# Mutating an antibody against a winged helix-turn-helix domain

The target is a winged helix-turn-helix domain-containing protein from Pseudomonadota, possibly represented here by just one domain.

Target sequence: VWADGVQLILKRRELALIESLIRRAGRVIQRASLIDEVYGFDDEISSNTLDSHISRLRAKLAEANAGVAIHPVRGVGYILDHD

The binder is an antibody Fv, numbered sequentially along each chain shown.

Starting design: VH: QVQLQQSGAELVKPGASVKLSCKASGYTYTDFNIQWVKQRPGQGLEWIGEIILDDGLTNYNQKFKGKATLTVDTSSSTAYMQLSSLTSEDSAVYYCANFGTKNAYWGQGTTLTVSS VL: DVVMTQTPLSLPVSLGDQASISCRSSQSLLNSNGNNLLHWYLQKPGQSPKLLIYKASSLASGVPDRFSGSGSGTDFTLKISRVEAEDLGVYFCSQGYDDPDTFGGGTKLEIK

A model of the two together, with the target as the first chain:
């Protein structure tokens, strides 16, 4: 994708996650906001599903040496920032 | 170079459990993801689930919840899949894999035969 | 789950022939960034699958250019311009668009 992972192959949910985090790069995004934005009301998705998808996305960013990383913020959510 | 080395073939009786292993090497990043795939003869491939080697976070295909349990030993870079309550439907070749950005790395496969 | 349908199930060829394999998905695999999350693998007898084409049309590393992929959305095609003996085996399409990953039933490319 064009954002920071020019050669990343992202699943539907992973693309939505990274796009949300990029729009707010440098800011902490609450877990509830990510769940609502990416998964909507139609899915039977737990918060563990978010964590699993973030972990896949973090692995892809690291493999591609993308220059950015996603960090958990304990009790709050996630932040995308420069390596 | 990423390499995935799987445990050897298993012959087991119905009702038993088995634990298959997949040792990863040659990867250079944290959050390395091991995925598991089932292939029965003459059947398609089925994705079972995945596990992150660093933290043990899992994601399962709903079809395999209750059948497969994924765990890791982070110190040895080894992922495990336990299959429980085995039936003849579980007889298959099981692969571990890593589906990267431009590459896919597959283990050599472990043949499981469930026979009375 | 996304259902992947491959045709034909068996494709007998003579060496040097052109081969064409079809893969259809039950929903669009076109992501909002313009990528089709459809991949092709070859599994030779006794071996694990090997990636041939990713994102519908991109050749994986080391794959000869006699292989090509095309299509978008729900309909995808793999072509081999001149079949060689090393190309024989079973071809699978897979989708990486939505969880769980799903695969086509396979197409066996074999000598007629």
């Amino acid at each position: 994708v064009w954002a920071d992972g020019v050669q990343l192959i992202l699943k539907r949910r992973e693309l939505a996650l990274i796009e949300s985090l990029i729009r707010r790069a440098g800011r902490v995004i609450q877990r509830a906001s990510l769940i609502d934005e990416v998964y909507g009301f139609d899915d039977e998705i737990s918060s563990n599903t978010l964590d699993s998808h973030i972990s896949r996305l973090r692995a892809k960013l690291a493999e591609a040496n993308a220059g950015v990383a996603i960090h958990p913020v304990r009790g709050v959510g996630y932040i995308l920032d420069h390596d | 170079q990423v390499q995935l080395q799987q445990s050897g073939a298993e012959l087991v009786k119905p009702g038993a459990s088995v634990k298959l292993s997949c040792k990863a090497s040659g990867y250079t990043y944290t959050d390395f993801n091991i995925q598991w795939v089932k292939q029965r003869p003459g059947q398609g491939l089925e994705w079972i689930g995945e596990i992150i080697l660093d933290d043990g976070l899992t994601n399962y295909n709903q079809k395999f919840k209750g059948k497969a349990t994924l765990t890791v030993d982070t110190s040895s870079s080894t992922a495990y899949m336990q299959l429980s309550s085995l039936t003849s439907e579980d007889s298959a070749v099981y692969y571990c894999a890593n589906f990267g950005t431009k590459n896919a790395y597959w283990g050599q496969g472990t043949t499981l035969t469930v026979s009375s | 789950d996304v259902v992947m349908t491959q045709t034909p199930l068996s494709l007998p060829v003579s060496l040097g022939d052109q081969a064409s394999i079809s893969c259809r998905s039950s929903q669009s695999l076109l992501n909002s960034n313009g990528n089709n999350l459809l991949h092709w693998y070859l599994q030779k007898p006794g071996q694990s699958p090997k990636l041939l084409i990713y994102k519908a049309s991109s050749l994986a590393s080391g794959v000869p250019d006699r292989f090509s992929g095309s299509g978008s959305g729900t309909d995808f095609t793999l072509k081999i311009s001149r079949v060689e003996a090393e190309d024989l085996g079973v071809y699978f399409c897979s989708q990486g668009y939505d969880d769980p990953d799903t695969f086509g039933g396979g197409t066996k490319l074999e000598i007629k």

The site centres on the target's L8–K11 loop, the helical residues flanking it, and a helical stretch from N48 to E63. Antibody residues are always marked heavy or light; all others belong to the target. Structures and binding effects alike are computed rather than measured, however believable they seem. Each step mutates the incumbent, the best design so far, and is compared with it.

## Step 1: light N31D

Q: Light N31, in CDR-L1, hydrogen-bonds to the L10 backbone and rests against L15. What does aspartate do here?

A: It is predicted to weaken binding and is dropped. The L15 contact survives but the hydrogen bond goes, probably because aspartate lacks the amide's donor group.

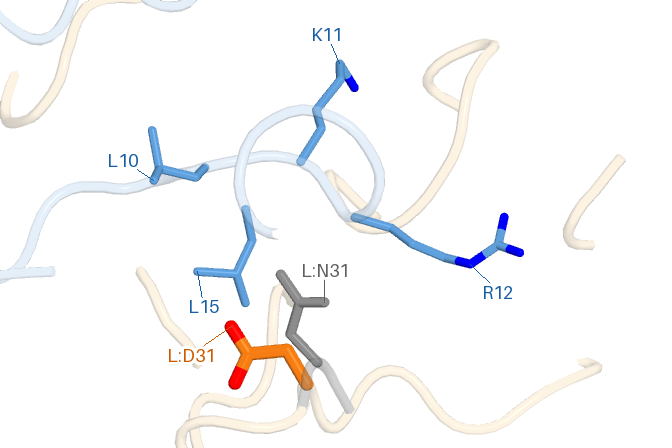
Light N31D is shown near L10, K11, R12 and L15, with the old side chain gray, the new one orange and target residues blue. Here and below, any dashes link polar atoms that lie close in one sampled model; the text counts only contacts that most of the models share.

## Step 2: heavy L57Y

Q: Heavy L57, in CDR-H2, lies against D51. How does tyrosine compare?

A: Predicted binding weakens, so leucine stays. Tyrosine still meets D51 and light N33 gains a bond to the V1 backbone, but light Y54 loses its packing with I9, and light D99 with K11. The larger ring may shift the whole antibody.

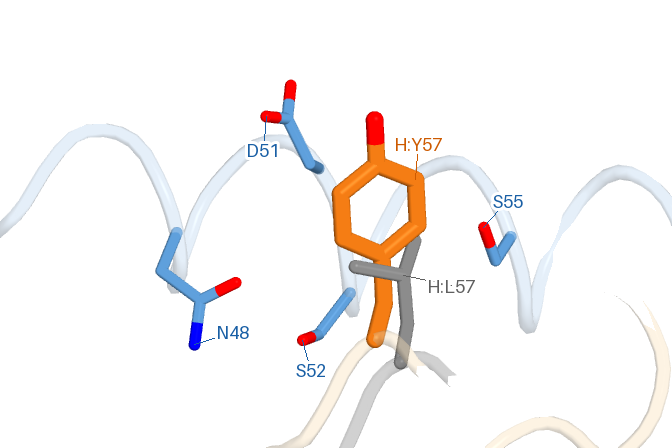
Heavy L57Y appears with N48, D51, S52 and S55.

## Step 3: heavy N59L

Q: Heavy N59, in CDR-H2, only grazes S52, H53 and R56. What follows when it becomes leucine?

A: The mutation is predicted to strengthen binding and joins the incumbent. Leucine settles against S52, and heavy L57 now reaches N48. A nonpolar side chain may fit this helix surface more snugly.

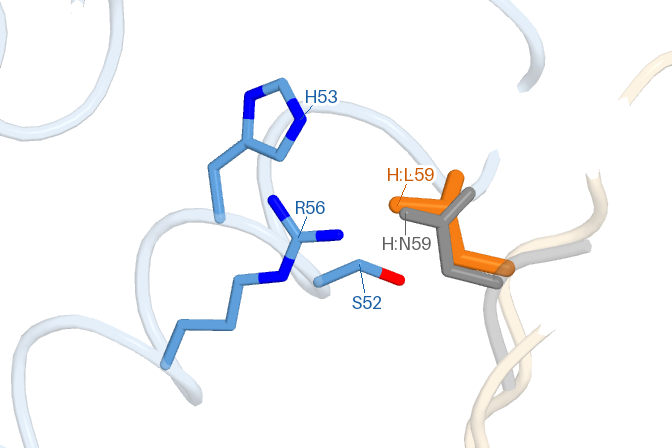
Heavy N59L is drawn beside S52, H53 and R56.

## Step 4: light N35Y + L37F

Q: In CDR-L1, light N35 brushes L8 and light L37 contacts I9. What happens when both become aromatic?

A: The pair is predicted to weaken binding greatly and is discarded. No reliable pose emerges, so new contacts are unknown. Crowding against the target's loop is plausible, but neither mutation can be blamed alone.

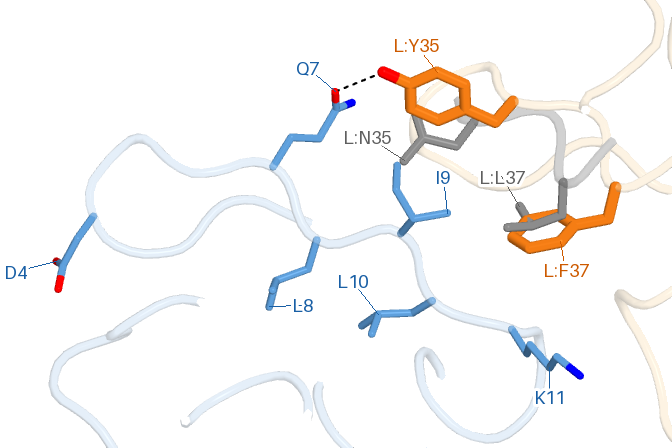
Light N35Y + L37F is shown with D4 and Q7 through K11.

## Step 5: light Y97F

Q: Light Y97, in CDR-L3, leans on R12, and their backbones share a hydrogen bond. Does removing its hydroxyl matter?

A: Predicted binding is about the same, and the incumbent stands. Phenylalanine preserves both interactions, which suggests the hydroxyl adds little.

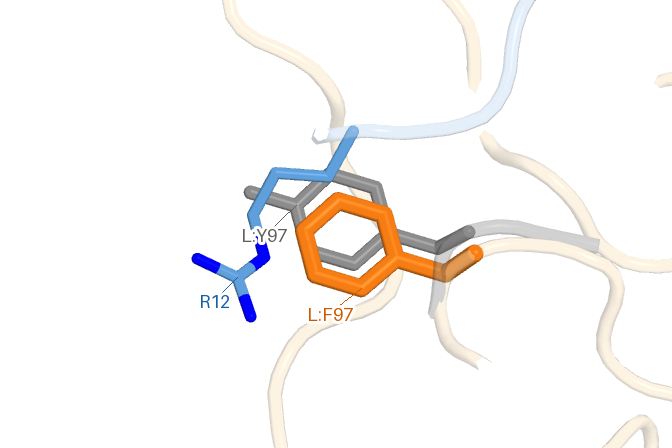
Light Y97F appears next to R12.

## Step 6: heavy L57T + G100E

Q: Heavy L57 touches N48, D51 and S52, while heavy G100, in CDR-H3, scarcely reaches I9 and E63. How do threonine and glutamate fare?

A: Together they are predicted to strengthen binding, and both are carried forward. Threonine keeps the N48 contact. Glutamate forms salt bridges with K11 and R56 and a backbone hydrogen bond to K60, though it also approaches the acidic E14. Heavy T101 trades its L8 contact and backbone bond to E63 for packing against E63, while heavy N103 bonds to E63 and heavy D31 to S55. Charge pairing is a likely contributor, but this step cannot separate the mutations.

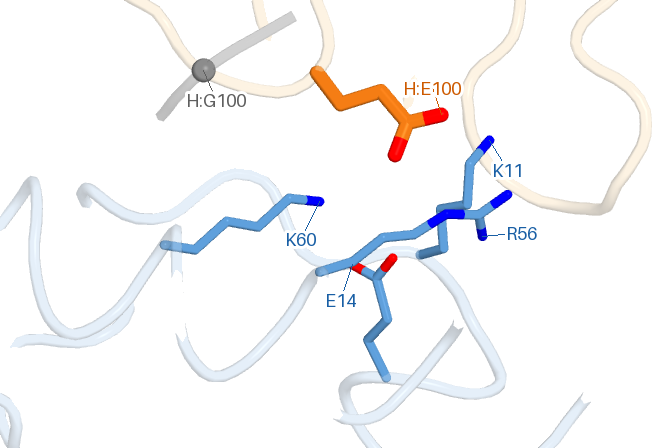
Heavy G100E is shown with K11, E14, R56 and K60, the old binder overlaid on the new pose.

## Step 7: heavy L59N

Q: Heavy L59 sits against S52. What does restoring asparagine do in the new incumbent?

A: The reversal is predicted to weaken binding, so leucine remains. Asparagine again only skims S52, H53 and R56, heavy D31 lets go of S55, and heavy T57 of N48. Leucine appears to help seat its neighbours along the helix.

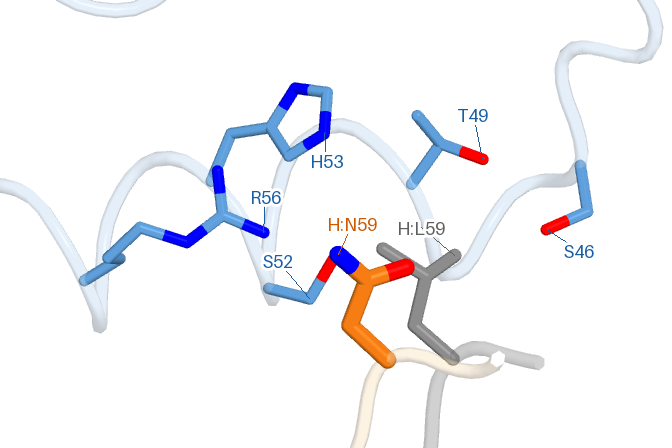
Heavy L59N appears among S46, T49, S52, H53 and R56.

## Step 8: heavy T58A

Q: Heavy T58, in CDR-H2, hydrogen-bonds to N48 through its backbone. What is the effect of alanine?

A: Little changes in predicted binding, and threonine is retained. The bond persists, as it needs no particular side chain. Light D99 loses its packing with K11 at no evident cost.

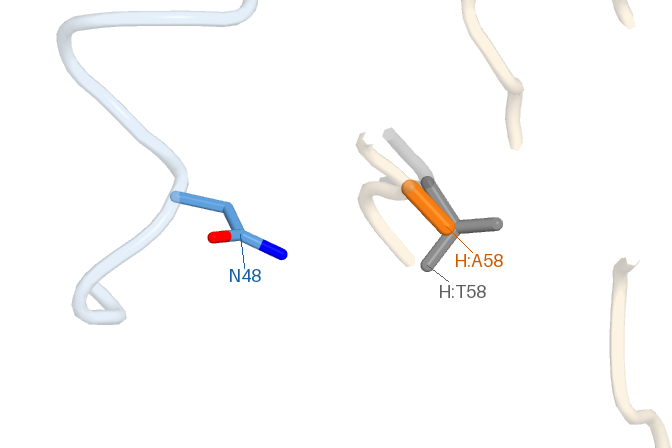
Heavy T58A is drawn with N48.

## Step 9: light D101T

Q: Light D101, in CDR-L3, forms a salt bridge with K11. How does threonine perform in its place?

A: It is predicted to weaken binding sharply and is rejected. The complex cannot be placed with confidence. Neutral threonine cannot form the salt bridge, and the other acids around K11 apparently do not compensate.

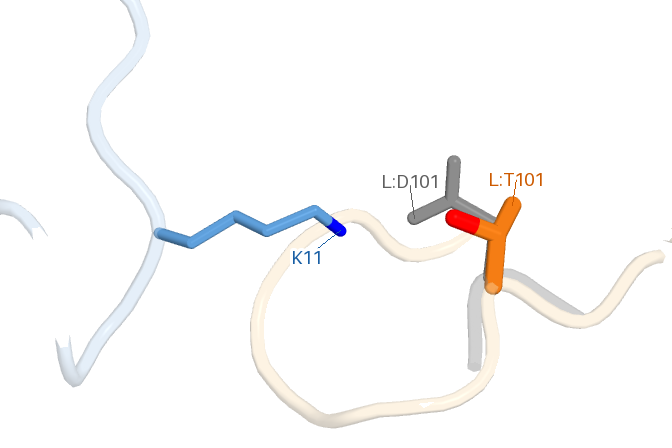
Light D101T is shown with K11, the variant overlaid on the earlier design's pose.

## Step 10: heavy D55K

Q: Heavy D55, in CDR-H2, has no consistent contact with the target. What does reversing its charge do?

A: Lysine is predicted to strengthen binding, and this variant becomes the incumbent. Its only notable target neighbour is R58, whose like charge should repel it. The contacts do not explain the gain.

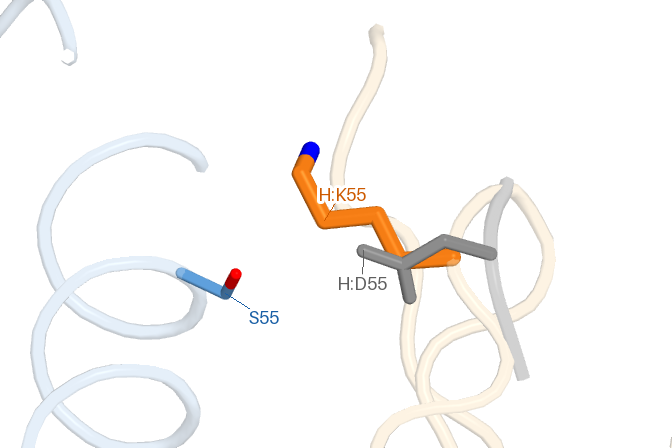
Heavy D55K appears near the target's S55.

## Step 11: light L37W

Q: Light L37 now makes only glancing contact with I9 and L10. What comes of putting tryptophan there?

A: Predicted binding weakens greatly, and leucine stays. Yet tryptophan presses against both residues and bonds to the L10 backbone. Elsewhere, heavy E50 gains a bond to S52, heavy D31 shifts its packing from R58 to A59, and light D99 loses its packing with K11. The bulky ring may disturb the wider fit.

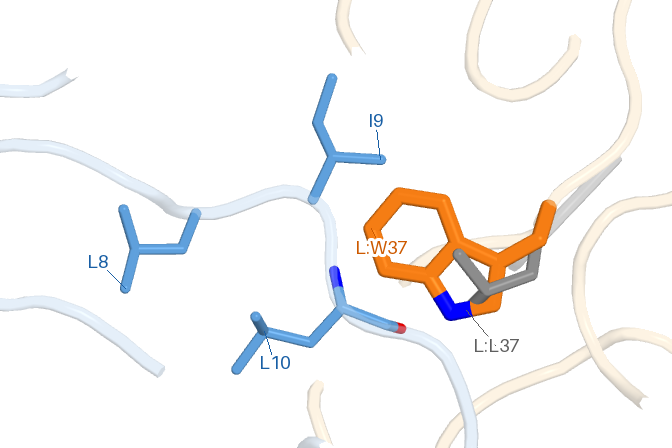
Light L37W is drawn beside L8, I9 and L10.

## Step 12: heavy L59H

Q: Heavy L59 rests on S52. How does histidine compare?

A: The swap is predicted to weaken binding and is not kept. Histidine hydrogen-bonds to R56, and heavy E50 gains packing there, but heavy T57 and T58 lose their hold on N48. The new bond seems a poor trade for the fit at N48 and S52.

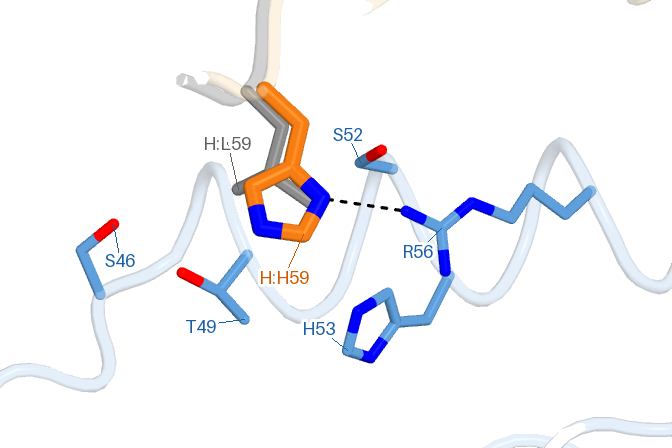
Heavy L59H is shown with S46, T49, S52, H53 and R56.

## Step 13: heavy L59Y + light N33D

Q: Heavy L59 contacts S52, while light N33, in CDR-L1, touches L15 and bonds to the G5 backbone. What do tyrosine and aspartate bring?

A: The combination is predicted to weaken binding, leaving the incumbent in place. Tyrosine spans S52 and R56, aspartate keeps L15 but loses the G5 bond, and light D99 no longer packs against K11. The added bulk, the lost donor or both could be responsible.

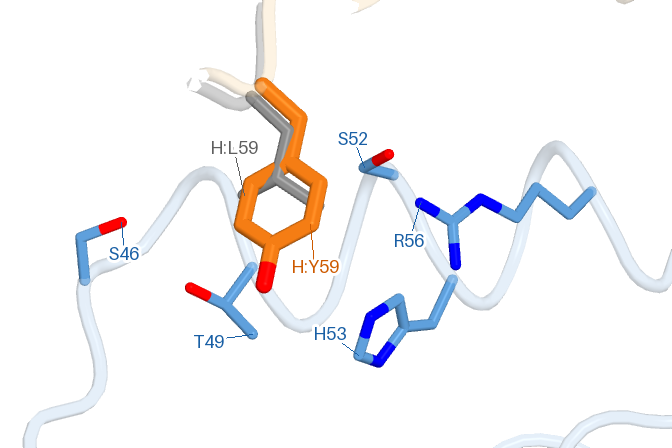
Heavy L59Y appears with S46, T49, S52, H53 and R56.

## Step 14: light N31Y

Q: Light N31 still bonds to the L10 backbone and touches L15. What happens with tyrosine?

A: Binding is predicted to weaken substantially, so asparagine remains. Tyrosine contacts R12, L15 and E19 and hydrogen-bonds to E19 and the A16 backbone. However, the L10 bond disappears, as do those from light N33 to G5 and light K55 to V6. The new contacts probably cannot replace this grip on the target's backbone.

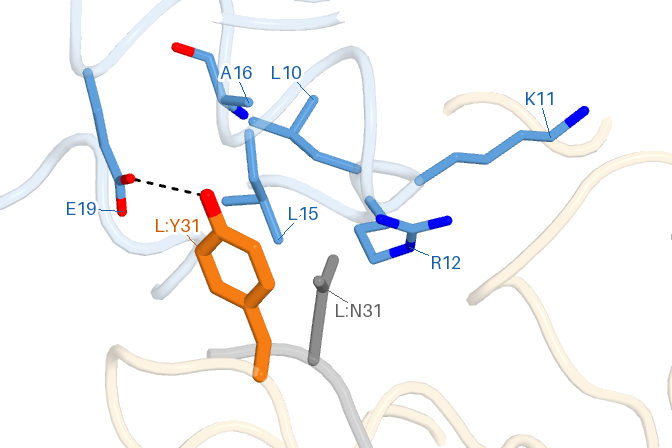
Light N31Y is drawn among L10, K11, R12, L15, A16 and E19.

## Step 15: heavy Y29L

Q: Heavy Y29, in CDR-H1, lies against A59. What does leucine change?

A: Predicted binding holds roughly steady, and tyrosine is kept. Leucine makes no lasting target contact, while heavy K55 gains a hydrogen bond to the target's S55. Either the A59 contact is minor or the new bond offsets its loss.

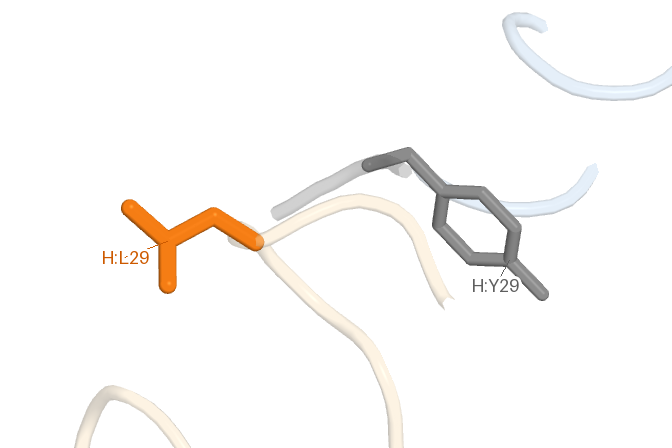
Heavy Y29L is shown with the old binder overlaid on the new pose and no target residue near enough to draw.

## Step 16: heavy T30E + D31N

Q: In CDR-H1, heavy T30 skims R58 and A59, while heavy D31 forms a salt bridge with R58 and a hydrogen bond with S55. What if the negative charge moves one position?

A: The result is about even in predicted binding, and neither mutation is adopted. Glutamate takes over the R58 salt bridge, while asparagine keeps the S55 bond and touches A59. R58 seems to accept an acid from either position.

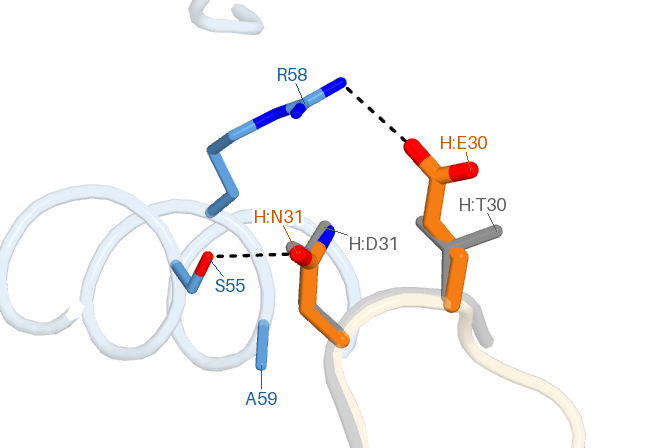
Heavy T30E + D31N appears beside S55, R58 and A59.

## Step 17: heavy E100G

Q: Heavy E100 forms a salt bridge with K11. What does a return to glycine do?

A: It is predicted to weaken binding, so glutamate stays. Glycine loses the salt bridge and hardly reaches E63. Heavy T101 now bonds to E63 through its backbone instead, heavy N103 loses its E63 bond, and light N33 its G5 bond. This isolates a benefit from glutamate, probably through charge pairing and loop positioning, while the separate effect of heavy L57T remains unknown.

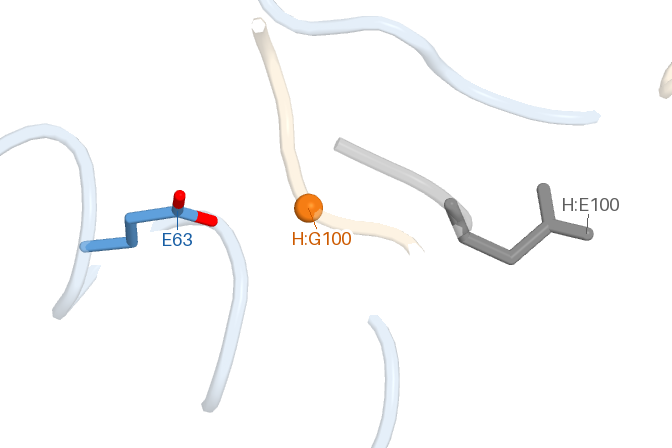
Heavy E100G is shown with E63, the old binder overlaid on the new pose.

## The resulting design

The best design is the incumbent from step 10, carrying heavy D55K + L57T + N59L + G100E. It is predicted to bind far more strongly than the starting design, and its modelled interface is moderately confident.

Final design: VH: QVQLQQSGAELVKPGASVKLSCKASGYTYTDFNIQWVKQRPGQGLEWIGEIILDKGTTLYNQKFKGKATLTVDTSSSTAYMQLSSLTSEDSAVYYCANFETKNAYWGQGTTLTVSS VL: DVVMTQTPLSLPVSLGDQASISCRSSQSLLNSNGNNLLHWYLQKPGQSPKLLIYKASSLASGVPDRFSGSGSGTDFTLKISRVEAEDLGVYFCSQGYDDPDTFGGGTKLEIK

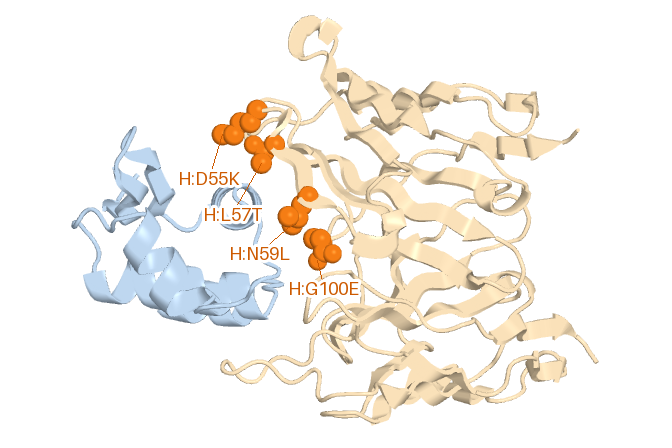
The whole final complex is shown with the target pale blue, the binder pale orange and the side chains of heavy D55K + L57T + N59L + G100E as orange spheres.

## What this target wants from a binder

The predictions favor acids facing the target's basic residues. Light D99, light D101 and heavy E100 surround K11, and replacing either of the last two weakens predicted binding. Light D98 pairs with R12, and heavy E50 and light D99 with R56, though these go untested. The acid facing R58 can apparently sit at heavy 30 or 31.

Along the N48–E63 helix, they favor leucine at heavy 59 over asparagine or histidine. Threonine is acceptable at heavy 57, where tyrosine fares worse than leucine. Lysine is preferred to aspartate at heavy 55, for unclear reasons. Heavy 29, heavy 58 and light 97 tolerate the substitutions tried.

Near the L8–K11 loop, the predictions favor compact side chains: asparagine at light 31 to bond with the L10 backbone, and leucine at light 37. They argue against aspartate at light 31 and large aromatics at either position, even when those rings add contacts of their own.